# A nanobody against the ribonuclease VapC

A phenylalanine on one helix of the bacterial ribonuclease VapC gives this site its character. Its ring belongs to a patch of aromatic and aliphatic side chains, bordered by lysines and acidic residues. The binder is a nanobody, numbered sequentially along its chain rather than by an antibody scheme. All structures and changes in binding here are computed, and none has been measured.

Target sequence: MENRRILIDTSILIDYYRKKDKEKTLLYKLIQNYKLSISTITEFEYIVGFQNKDLDFGYSFLKFVEILDFDSNCVRVSRRIYNDLKKENKLIELPDIFIAATALSNNLKLATFNIQHFERIKELNLIKSL

Starting nanobody: QVQLQESGGGLEQPGGSLRLSCATSGVSGNAFSVGWYRQAPGKQRELVATFFPGDDISYADFVEGRFTISRDNAKNTVYLQMNGLRPEDTAVYYCHALVKQSGTFDNTRYWGQGTQVTVSS

Computed backbone of the complex, before any changes:
């Protein structure tokens, strides 16, 4: 069965990592229904907290998701998002802009707990519930 | 080809013990989750215990420390040690796995045939 591809952000991944009851996480519900991807921005935010001896454990999950590069097209999309938000005095943090640009560049819906930040990006399609 | 085969079910008295086994093939390192669900008569299938990546383990709240999941990778077998059995544990127990297909990021759910556990009242 081929699953529709989506992007998850850092908030989804960290929730999975931190929760004791992994089966109750949104990530577990999503991976059963979607092909999951993350940006290299999310990859960095996830692994930056691991010591070298723990990197194998950190990556044990990441073999199950596609990691999408932040390329020049993502840069151009990020610039557009940044300028639009700055004009409206609604800027969000740069990592979130980069993650949104990755979703848009790959024509993906985004799953996130940070709805209030990402909904400022009008062309971005968010997964709000299952 | 992924295949899951359960064994070890049976009839027990309250307070008794059973050990369930799930022989796995085709799973080897590609399972996002592998473990046990159960389905009592007239109820929905529910999680009992499962492994997640990095050897993380989750147990359903109703387990209350009575069951232990384990595995032997050399034998490709996942176990459920069930202690302190209660009549409400009566159900068909299913082995399950969510398995990544080689060369892709598609995940497929697999179920065993089930093994009956009955705890007399």
């Amino acid at each position: 069965m081929e699953n529709r591809r989506i992007l998850i952000d850092t908030s989804i991944l960290i929730d999975y990592y931190r929760k004791k009851d992994k089966e109750k996480t949104l990530l577990y519900k999503l991976i059963q229904n979607y092909k999951l991807s993350i940006s290299t921005i999310t990859e960095f935010e996830y692994i930056v907290g691991f010591q070298n001896k723990d990197l194998d454990f950190g990556y044990s999950f990441l073999k199950f998701v596609e990691i999408l590069d932040f390329d020049s097209n993502c840069v151009r999309v990020s610039r557009r998002i940044y300028n639009d938000l700055k004009k409206e005095n609604k800027l969000i943090e740069l990592p979130d802009i980069f993650i949104a640009a990755t979703a848009l560049s790959n024509n993906l819906k985004l799953a996130t707990f940070n709805i209030q930040h990402f909904e400022r990006i009008k062309e971005l399609n968010l997964i709000k519930s299952l | 080809q992924v295949q899951l085969q359960e064994s070890g079910g049976g009839l027990e008295q309250p307070g008794g013990s059973l050990r369930l086994s799930c022989a796995t093939s085709g799973v080897s390192g590609n399972a996002f989750s592998v473990g046990w669900y159960r389905q009592a008569p007239g109820k929905q299938r529910e999680l009992v215990a499962t492994f997640f990546p990095g050897d993380d383990i989750s147990y359903a709240d109703f387990v209350e420390g009575r069951f232990t999941i384990s595995r032997d990778n050399a034998k490709n077998t996942v176990y459920l040690q069930m202690n302190g059995l209660r009549p409400e544990d009566t159900a068909v127990y299913y082995c399950h796995a969510l398995v990544k297909q080689s060369g892709t990021f598609d995940n497929t759910r697999y179920w065993g045939q089930g093994t009956q556990v009955t705890v007399s009242s």

That phenylalanine is the target's Phe64, and all three binder loops meet it: CDR1 through Phe32, CDR2 through Pro53, and CDR3 through Lys100 and Phe105. CDR2 also reaches the target's charged Lys20–Glu23 stretch. Each trial mutates the current lead, initially the starting nanobody, and is compared with it. Mutated positions always belong to the binder.

## CDR3 around Phe64

Trial 1 combines serine 28 to glycine, phenylalanine 105 to tyrosine, aspartate 106 to serine and asparagine 107 to histidine, and is predicted to be helpful. His107 keeps the asparagine's contact with target Ile31 and also reaches Phe64, as a larger, flat ring can. Tyr105 still lies against target Phe64, Val65 and Glu66, though no longer Lys35, while positions 28 and 106 make little contact. Binder Ser33 gains a hydrogen bond to target Tyr28, and binder Ser58 loses its bonds to the target backbone. Fuller coverage of Phe64 may explain the gain. This variant becomes the current lead.

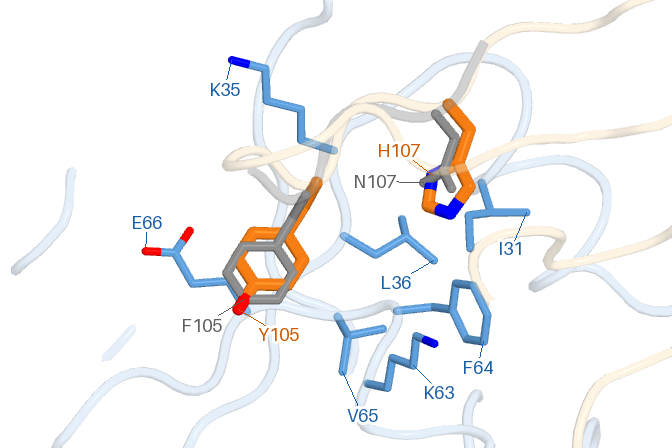
Phenylalanine 105 to tyrosine and asparagine 107 to histidine near target Ile31, Phe64 and Glu66, with old side chains gray, new ones orange and target residues blue. These views use one predicted model apiece and draw its polar contacts as dashes; the description keeps to bonds found in a majority of the models.

In trial 2, aspartate 56 to alanine with lysine 100 to arginine is predicted to be harmless but no help. Arg100 stays on target Phe64 and adds a hydrogen bond to the backbone of Lys63. In CDR2, Ala56 gives up a salt bridge to target Lys22 and contact with Phe57. These changes may cancel, or each may matter little. The current lead stays.

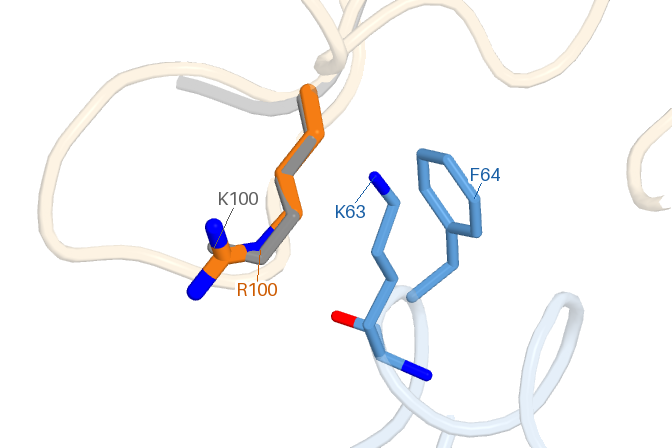
Lysine 100 to arginine beside target Lys63 and Phe64.

## CDR1 and CDR2 across the helices

Trial 3 makes asparagine 30 to serine, phenylalanine 52 to leucine, lysine 100 to histidine and serine 106 to isoleucine, a set predicted to be very harmful. In CDR2, Phe52 spans target Lys22, Glu23 and Tyr28, whereas leucine loses Glu23. Nearby, binder Asp56 loses its salt bridge and Pro53 leaves target Ser60. The other mutated positions change their contacts little, so the missing flat ring is a plausible cause. The variant is dropped.

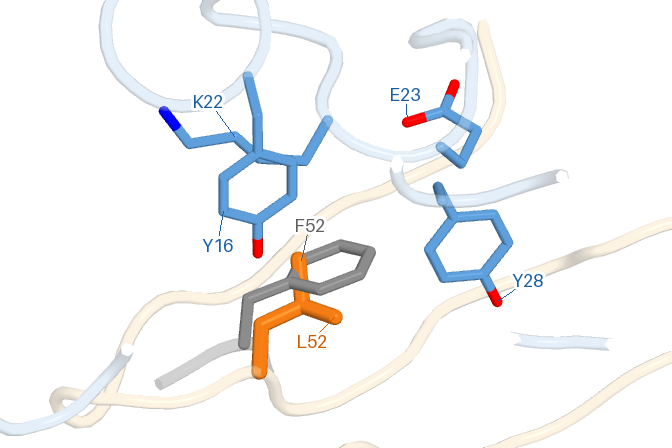
Phenylalanine 52 to leucine among target Tyr16, Lys22, Glu23 and Tyr28.

Alanine 31 to valine with serine 58 to glutamate, trial 4, is predicted to be severely harmful and is discarded. The variant cannot be placed reliably on the target, so its contacts are unknown. In the current lead, Ala31 only grazes target Phe64, and Ser58 hydrogen bonds to target Glu23. A glutamate there would face like charges on Glu23 and Asp21, which suggests repulsion, although valine could also disturb CDR1.

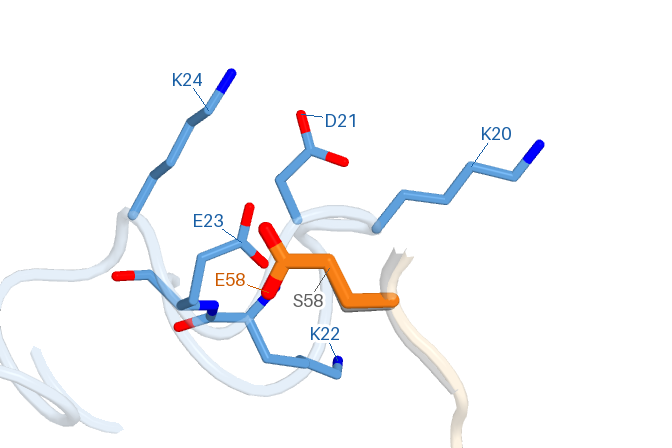
Serine 58 to glutamate near target Asp21 and Glu23, with the variant laid onto the earlier design's pose.

Trial 5 brings phenylalanine 32 to proline, serine 33 to leucine, aspartate 56 to phenylalanine and isoleucine 57 to glycine, and the prediction is that they are very harmful together. Again no trustworthy binding arrangement emerges. Phe32 had nestled among target Tyr16, Tyr28, Ile31, Phe61 and Phe64. Proline lacks that reach and constrains the backbone, while leucine cannot make Ser33's hydrogen bond to Tyr28. The CDR2 mutations may contribute too, and none is kept.

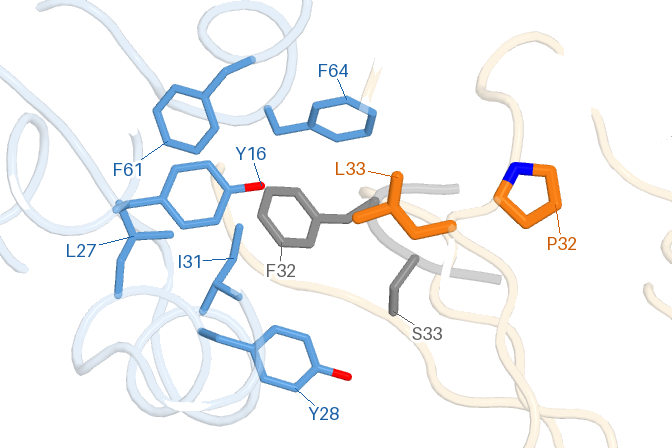
Phenylalanine 32 to proline and serine 33 to leucine near target Tyr28, Phe61 and Phe64, with the variant laid onto the earlier design's pose.

## The charged rim

Trial 6, glycine 29 to aspartate, valine 34 to isoleucine and arginine 109 to asparagine, is predicted to be helpful. In CDR1, Asp29 retains glycine's backbone hydrogen bond to target Lys63 and adds a salt bridge to it. Position 34 makes no lasting target contact, and Asn109 only brushes target Gln32, which the arginine had hydrogen bonded. Binder Leu98 gains contact with target Tyr28. The new charge pair is a likely contributor, though it is not tested alone. All three mutations enter the current lead.

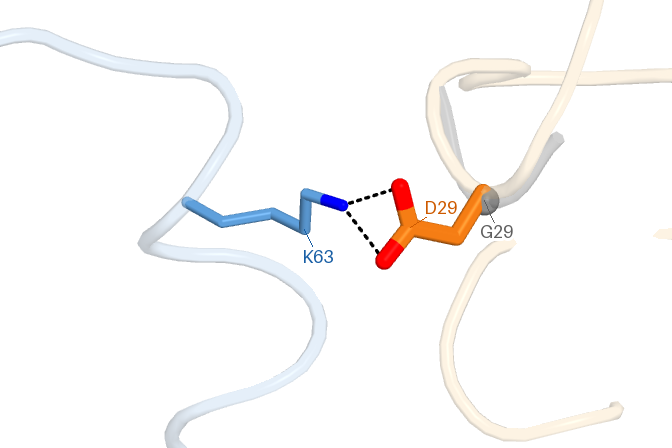
Glycine 29 to aspartate beside target Lys63.

For trial 7, aspartate 56 to tyrosine and serine 58 to asparagine, the predicted effect is helpful. Asp56 had rested against target Phe57, whereas Tyr56 lies along Lys20 and Lys22 and hydrogen bonds to the Lys20 backbone. Lysine's long carbon chain makes a good surface for a ring. Asn58 trades serine's bond to target Glu23 for bonds to Asp21 and the backbone of Lys22 and Glu23; its amide can donate and accept without adding charge. Framework Tyr37 now hydrogen bonds to target Glu23, and binder Phe52 reaches target Tyr16. The current lead takes both mutations.

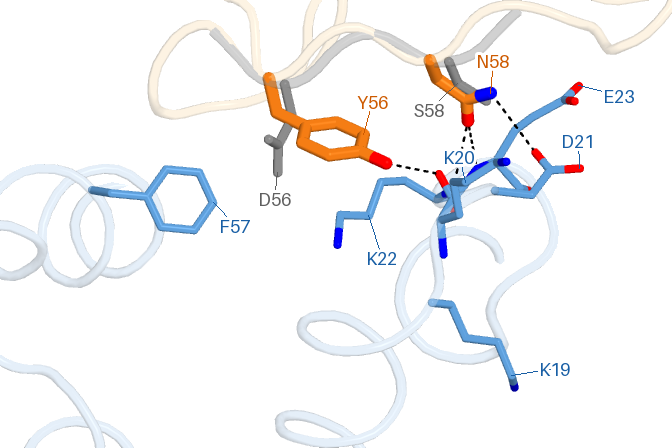
Aspartate 56 to tyrosine and serine 58 to asparagine along target Lys20, Asp21, Lys22 and Glu23.

Trial 8 pairs tyrosine 56 to proline with lysine 100 to arginine, which is predicted to be harmful. Pro56 touches target Phe57 but abandons Lys20 and Lys22, and binder Asn58 and Tyr37 lose hydrogen bonds to the same stretch. Arg100 bonds to the target's Lys63 backbone, as it did in the harmless trial 2, so suspicion falls on position 56. The current lead is unchanged.

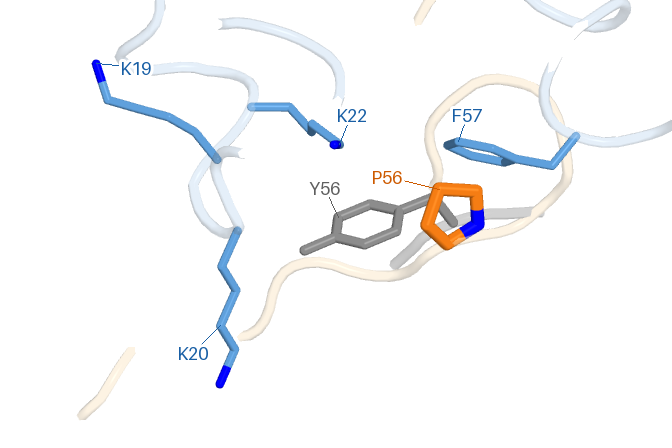
Tyrosine 56 to proline near target Lys20, Lys22 and Phe57.

## The hydrophobic patch and its neighboring strands

Phenylalanine 32 to leucine, tyrosine 105 to glutamine and asparagine 109 to threonine make up trial 9, and are predicted to be harmful. Leu32 keeps most of the ring's partners but falls short of target Tyr16. Gln105 loses the tyrosine's close fit against target Phe64, Val65 and Glu66. Thr109 preserves a hydrogen bond to target Gln32 that Asn109 makes in the current lead. Losing aromatic surface probably accounts for the result, and the variant is set aside.

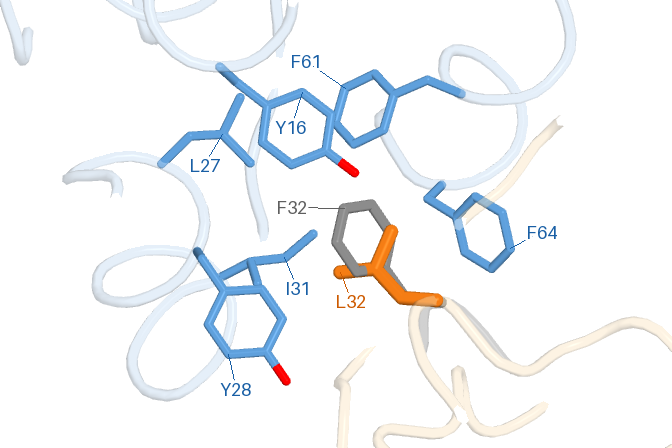
Phenylalanine 32 to leucine among target Tyr16, Tyr28, Ile31, Phe61 and Phe64.

Trial 10 tests lysine 100 to arginine with asparagine 109 to glycine, and is predicted to be harmless, with no real gain. Arg100 again adds a bond to the target's Lys63 backbone, but binder Asp29 loses its salt bridge to that lysine, and Gly109 lets go of target Gln32. Neither mutated position seems demanding. The current lead remains.

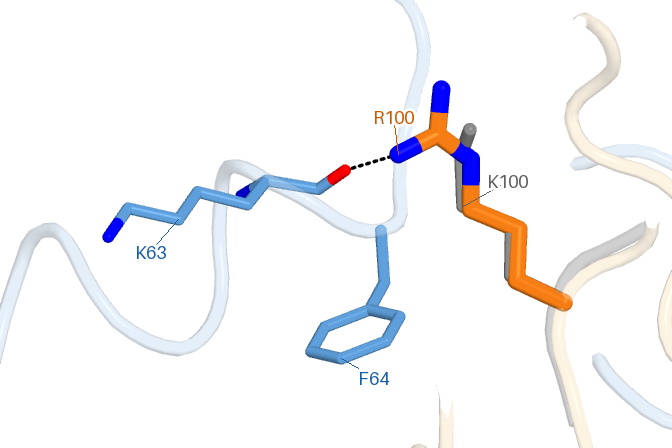
Lysine 100 to arginine next to target Lys63 and Phe64.

In trial 11, phenylalanine 32 to tryptophan and serine 106 to tryptophan are together predicted to be harmful, and are not kept. Trp32 retains the old partners, adds target Leu27 and Val65, and hydrogen bonds to Tyr16, while binder Phe52 loses its contact with Tyr16. Trp106 spreads beyond target Lys35 to Met1, Arg4 and Tyr34. These richer contacts do not explain the outcome; crowding is one possibility.

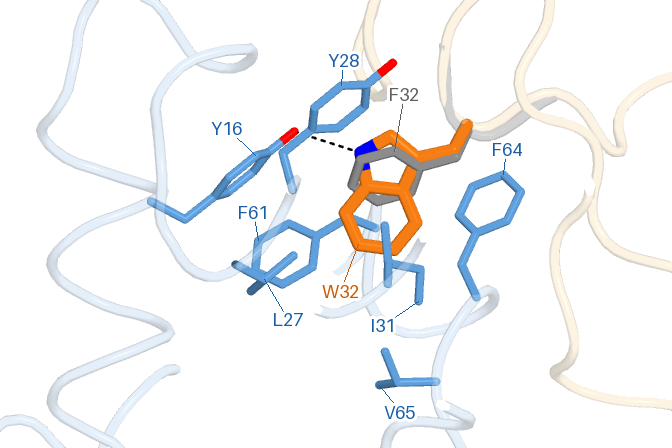
Phenylalanine 32 to tryptophan among target Tyr16, Leu27, Phe64 and Val65.

A harmful effect is predicted for trial 12: tyrosine 56 to serine, asparagine 58 to serine, tyrosine 105 to phenylalanine and serine 106 to aspartate. Phe105 matches the tyrosine's contacts, and Asp106 gains a salt bridge to target Lys35. Ser56, however, is too short to cover target Lys20 and Lys22, and Ser58 keeps hydrogen bonds to this stretch but loses Asp21. Binder Ser33 also parts from target Tyr28. These losses seem to outweigh the new charge pair, and the current lead stands.

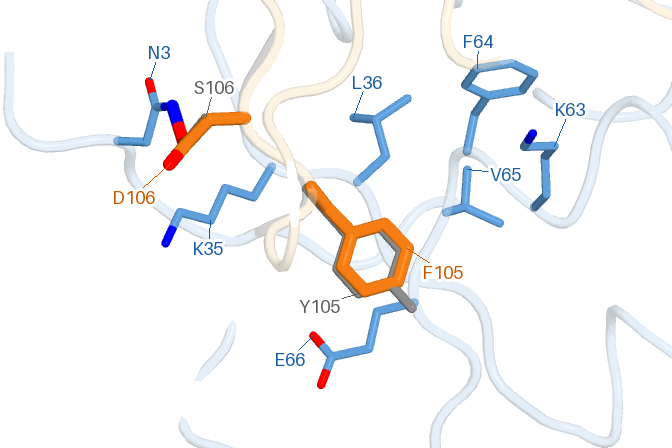
Tyrosine 105 to phenylalanine and serine 106 to aspartate near target Lys35, Phe64 and Glu66.

## CDR2 and CDR3 on either side of the patch

Trial 13 introduces proline 53 to aspartate, threonine 104 to alanine, tyrosine 105 to glycine and asparagine 109 to phenylalanine, and is predicted to be highly harmful. Pro53 had fitted against target Ser60, Phe61 and Phe64. Asp53 hydrogen bonds to target Tyr16 but places a charge among aromatic rings, which is probably costly. Gly105 vacates the tyrosine's surface, and binder Asp29 releases target Lys63. Position 104 stays peripheral, and Phe109's contacts with target Tyr28 and Gln32 do not rescue the variant, which is rejected.

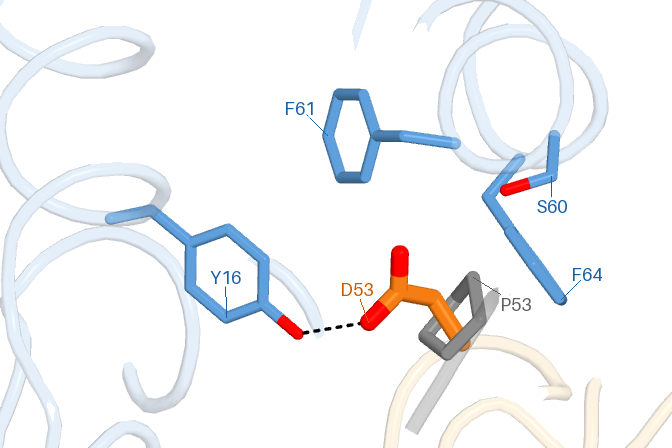
Proline 53 to aspartate among target Tyr16, Ser60, Phe61 and Phe64.

Asparagine 30 to tryptophan, phenylalanine 52 to arginine, asparagine 58 to tyrosine and tyrosine 105 to valine, in trial 14, are predicted to be very harmful. Arg52 forms a salt bridge with target Glu23 but leaves Tyr16 and Tyr28. Tyr58 leans on target Lys20 without the asparagine's hydrogen bonds. Val105 leaves target Phe64, making a backbone bond to Lys35, and Trp30 remains marginal. New polar links appear to be poor substitutes for the lost contacts, so the current lead is retained.

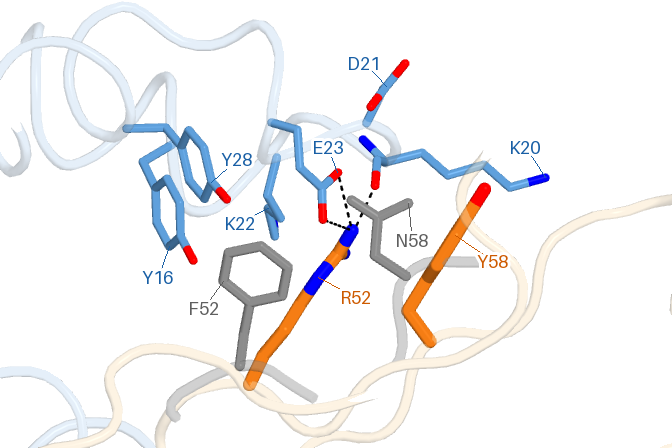
Phenylalanine 52 to arginine and asparagine 58 to tyrosine near target Tyr16, Lys20, Glu23 and Tyr28.

## The aromatic center and its surroundings

Trial 15 applies phenylalanine 32 to leucine, phenylalanine 52 to isoleucine and asparagine 58 to threonine, with a strongly harmful predicted result. Both former ring positions lose target Tyr16 and Tyr28, and Ile52 keeps only Lys22. Thr58 touches target Lys20 but makes none of the amide's hydrogen bonds, while binder Tyr56 slips off Lys20. Hydrophobicity alone seems insufficient without the reach of a ring. The variant goes no further.

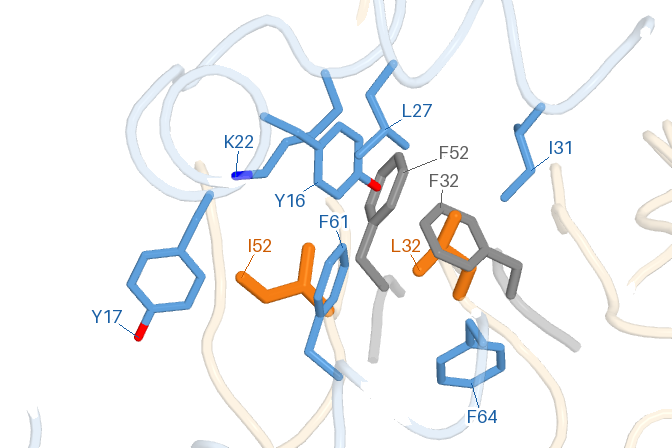
Phenylalanine 32 to leucine and phenylalanine 52 to isoleucine near target Tyr16, Lys22, Phe61 and Phe64.

Trial 16, alanine 31 to phenylalanine, phenylalanine 32 to isoleucine and tyrosine 105 to phenylalanine, is predicted to be harmful. Ile32 misses target Tyr16, as leucine did, and Phe31 only skims target Phe64, so a ring one position earlier does not replace the original. Binder Asp29 loses both links to target Lys63. Since Phe105 preserves the tyrosine's contacts, CDR1 is the likelier cause. The current lead holds.

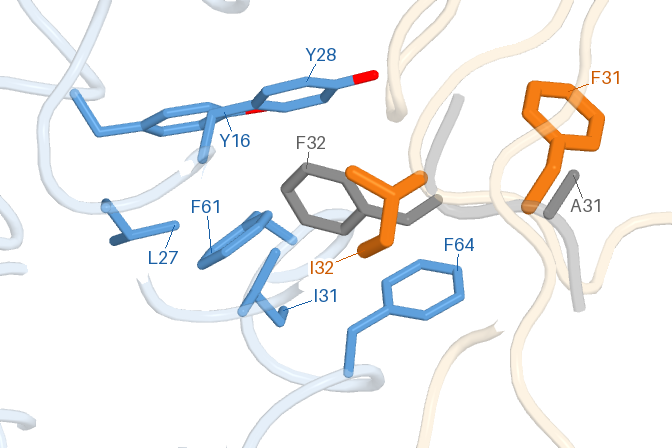
Alanine 31 to phenylalanine and phenylalanine 32 to isoleucine near target Tyr16, Ile31 and Phe64.

In trial 17, glycine 54 to alanine, asparagine 58 to serine, tyrosine 105 to arginine and serine 106 to asparagine are predicted to be severely harmful. Ala54 touches target Phe57 but loses glycine's backbone bond to Ser60, and Ser58 hardly meets target Lys20 and Asp21. Arg105 finds no stable partner, while Asn106 loosens from target Lys35. CDR2 and CDR3 both seem to lose their hold, and the variant is discarded.

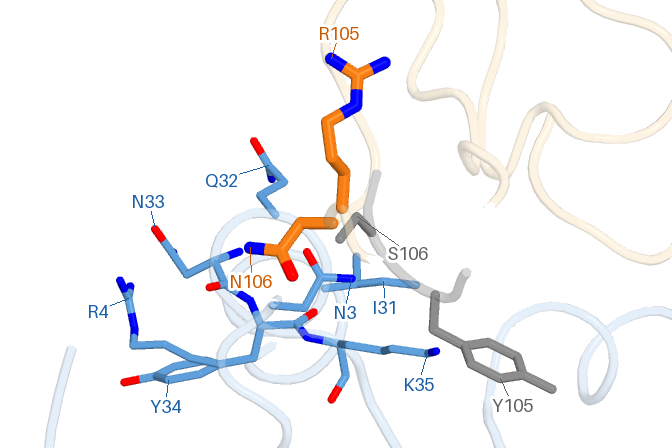
Tyrosine 105 to arginine and serine 106 to asparagine near target Asn3, Tyr34 and Lys35, with the old binder laid onto the new pose.

## The whole interface

The best design comes from trial 7 and carries the mutations of trials 1, 6 and 7. It is predicted to bind far better than the starting nanobody, with a confidently modelled interface.

Final nanobody: QVQLQESGGGLEQPGGSLRLSCATSGVGDNAFSIGWYRQAPGKQRELVATFFPGDYINYADFVEGRFTISRDNAKNTVYLQMNGLRPEDTAVYYCHALVKQSGTYSHTNYWGQGTQVTVSS

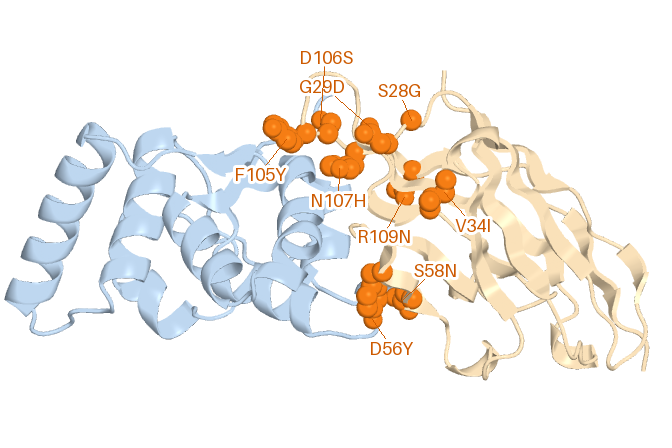
The final complex, with the target pale blue, the binder pale orange and side chains that differ from the start as orange spheres.

Most evidence here comes from combined mutations, so single-position preferences are inferences. At the center, the predictions favor phenylalanine at binder positions 32 and 52, reaching target Tyr16 and Tyr28. Around target Phe64, they favor Pro53, His107 and a ring at binder position 105, where tyrosine and phenylalanine make similar contacts.

At the rim, they favor binder Asp29 opposite target Lys63, Tyr56 along target Lys20 and Lys22, and the neutral amide of Asn58 beside target Asp21 and Glu23. Binder Ser33 and Gly54 supply hydrogen bonds worth preserving, while positions 100 and 109 appear more tolerant.

The predictions disfavor designs that replace the central rings with aliphatic or charged side chains, add tryptophans at binder positions 32 and 106 together, or place an acid at 53 or 58. Added salt bridges accompany a predicted gain only when the aromatic contacts remain in place.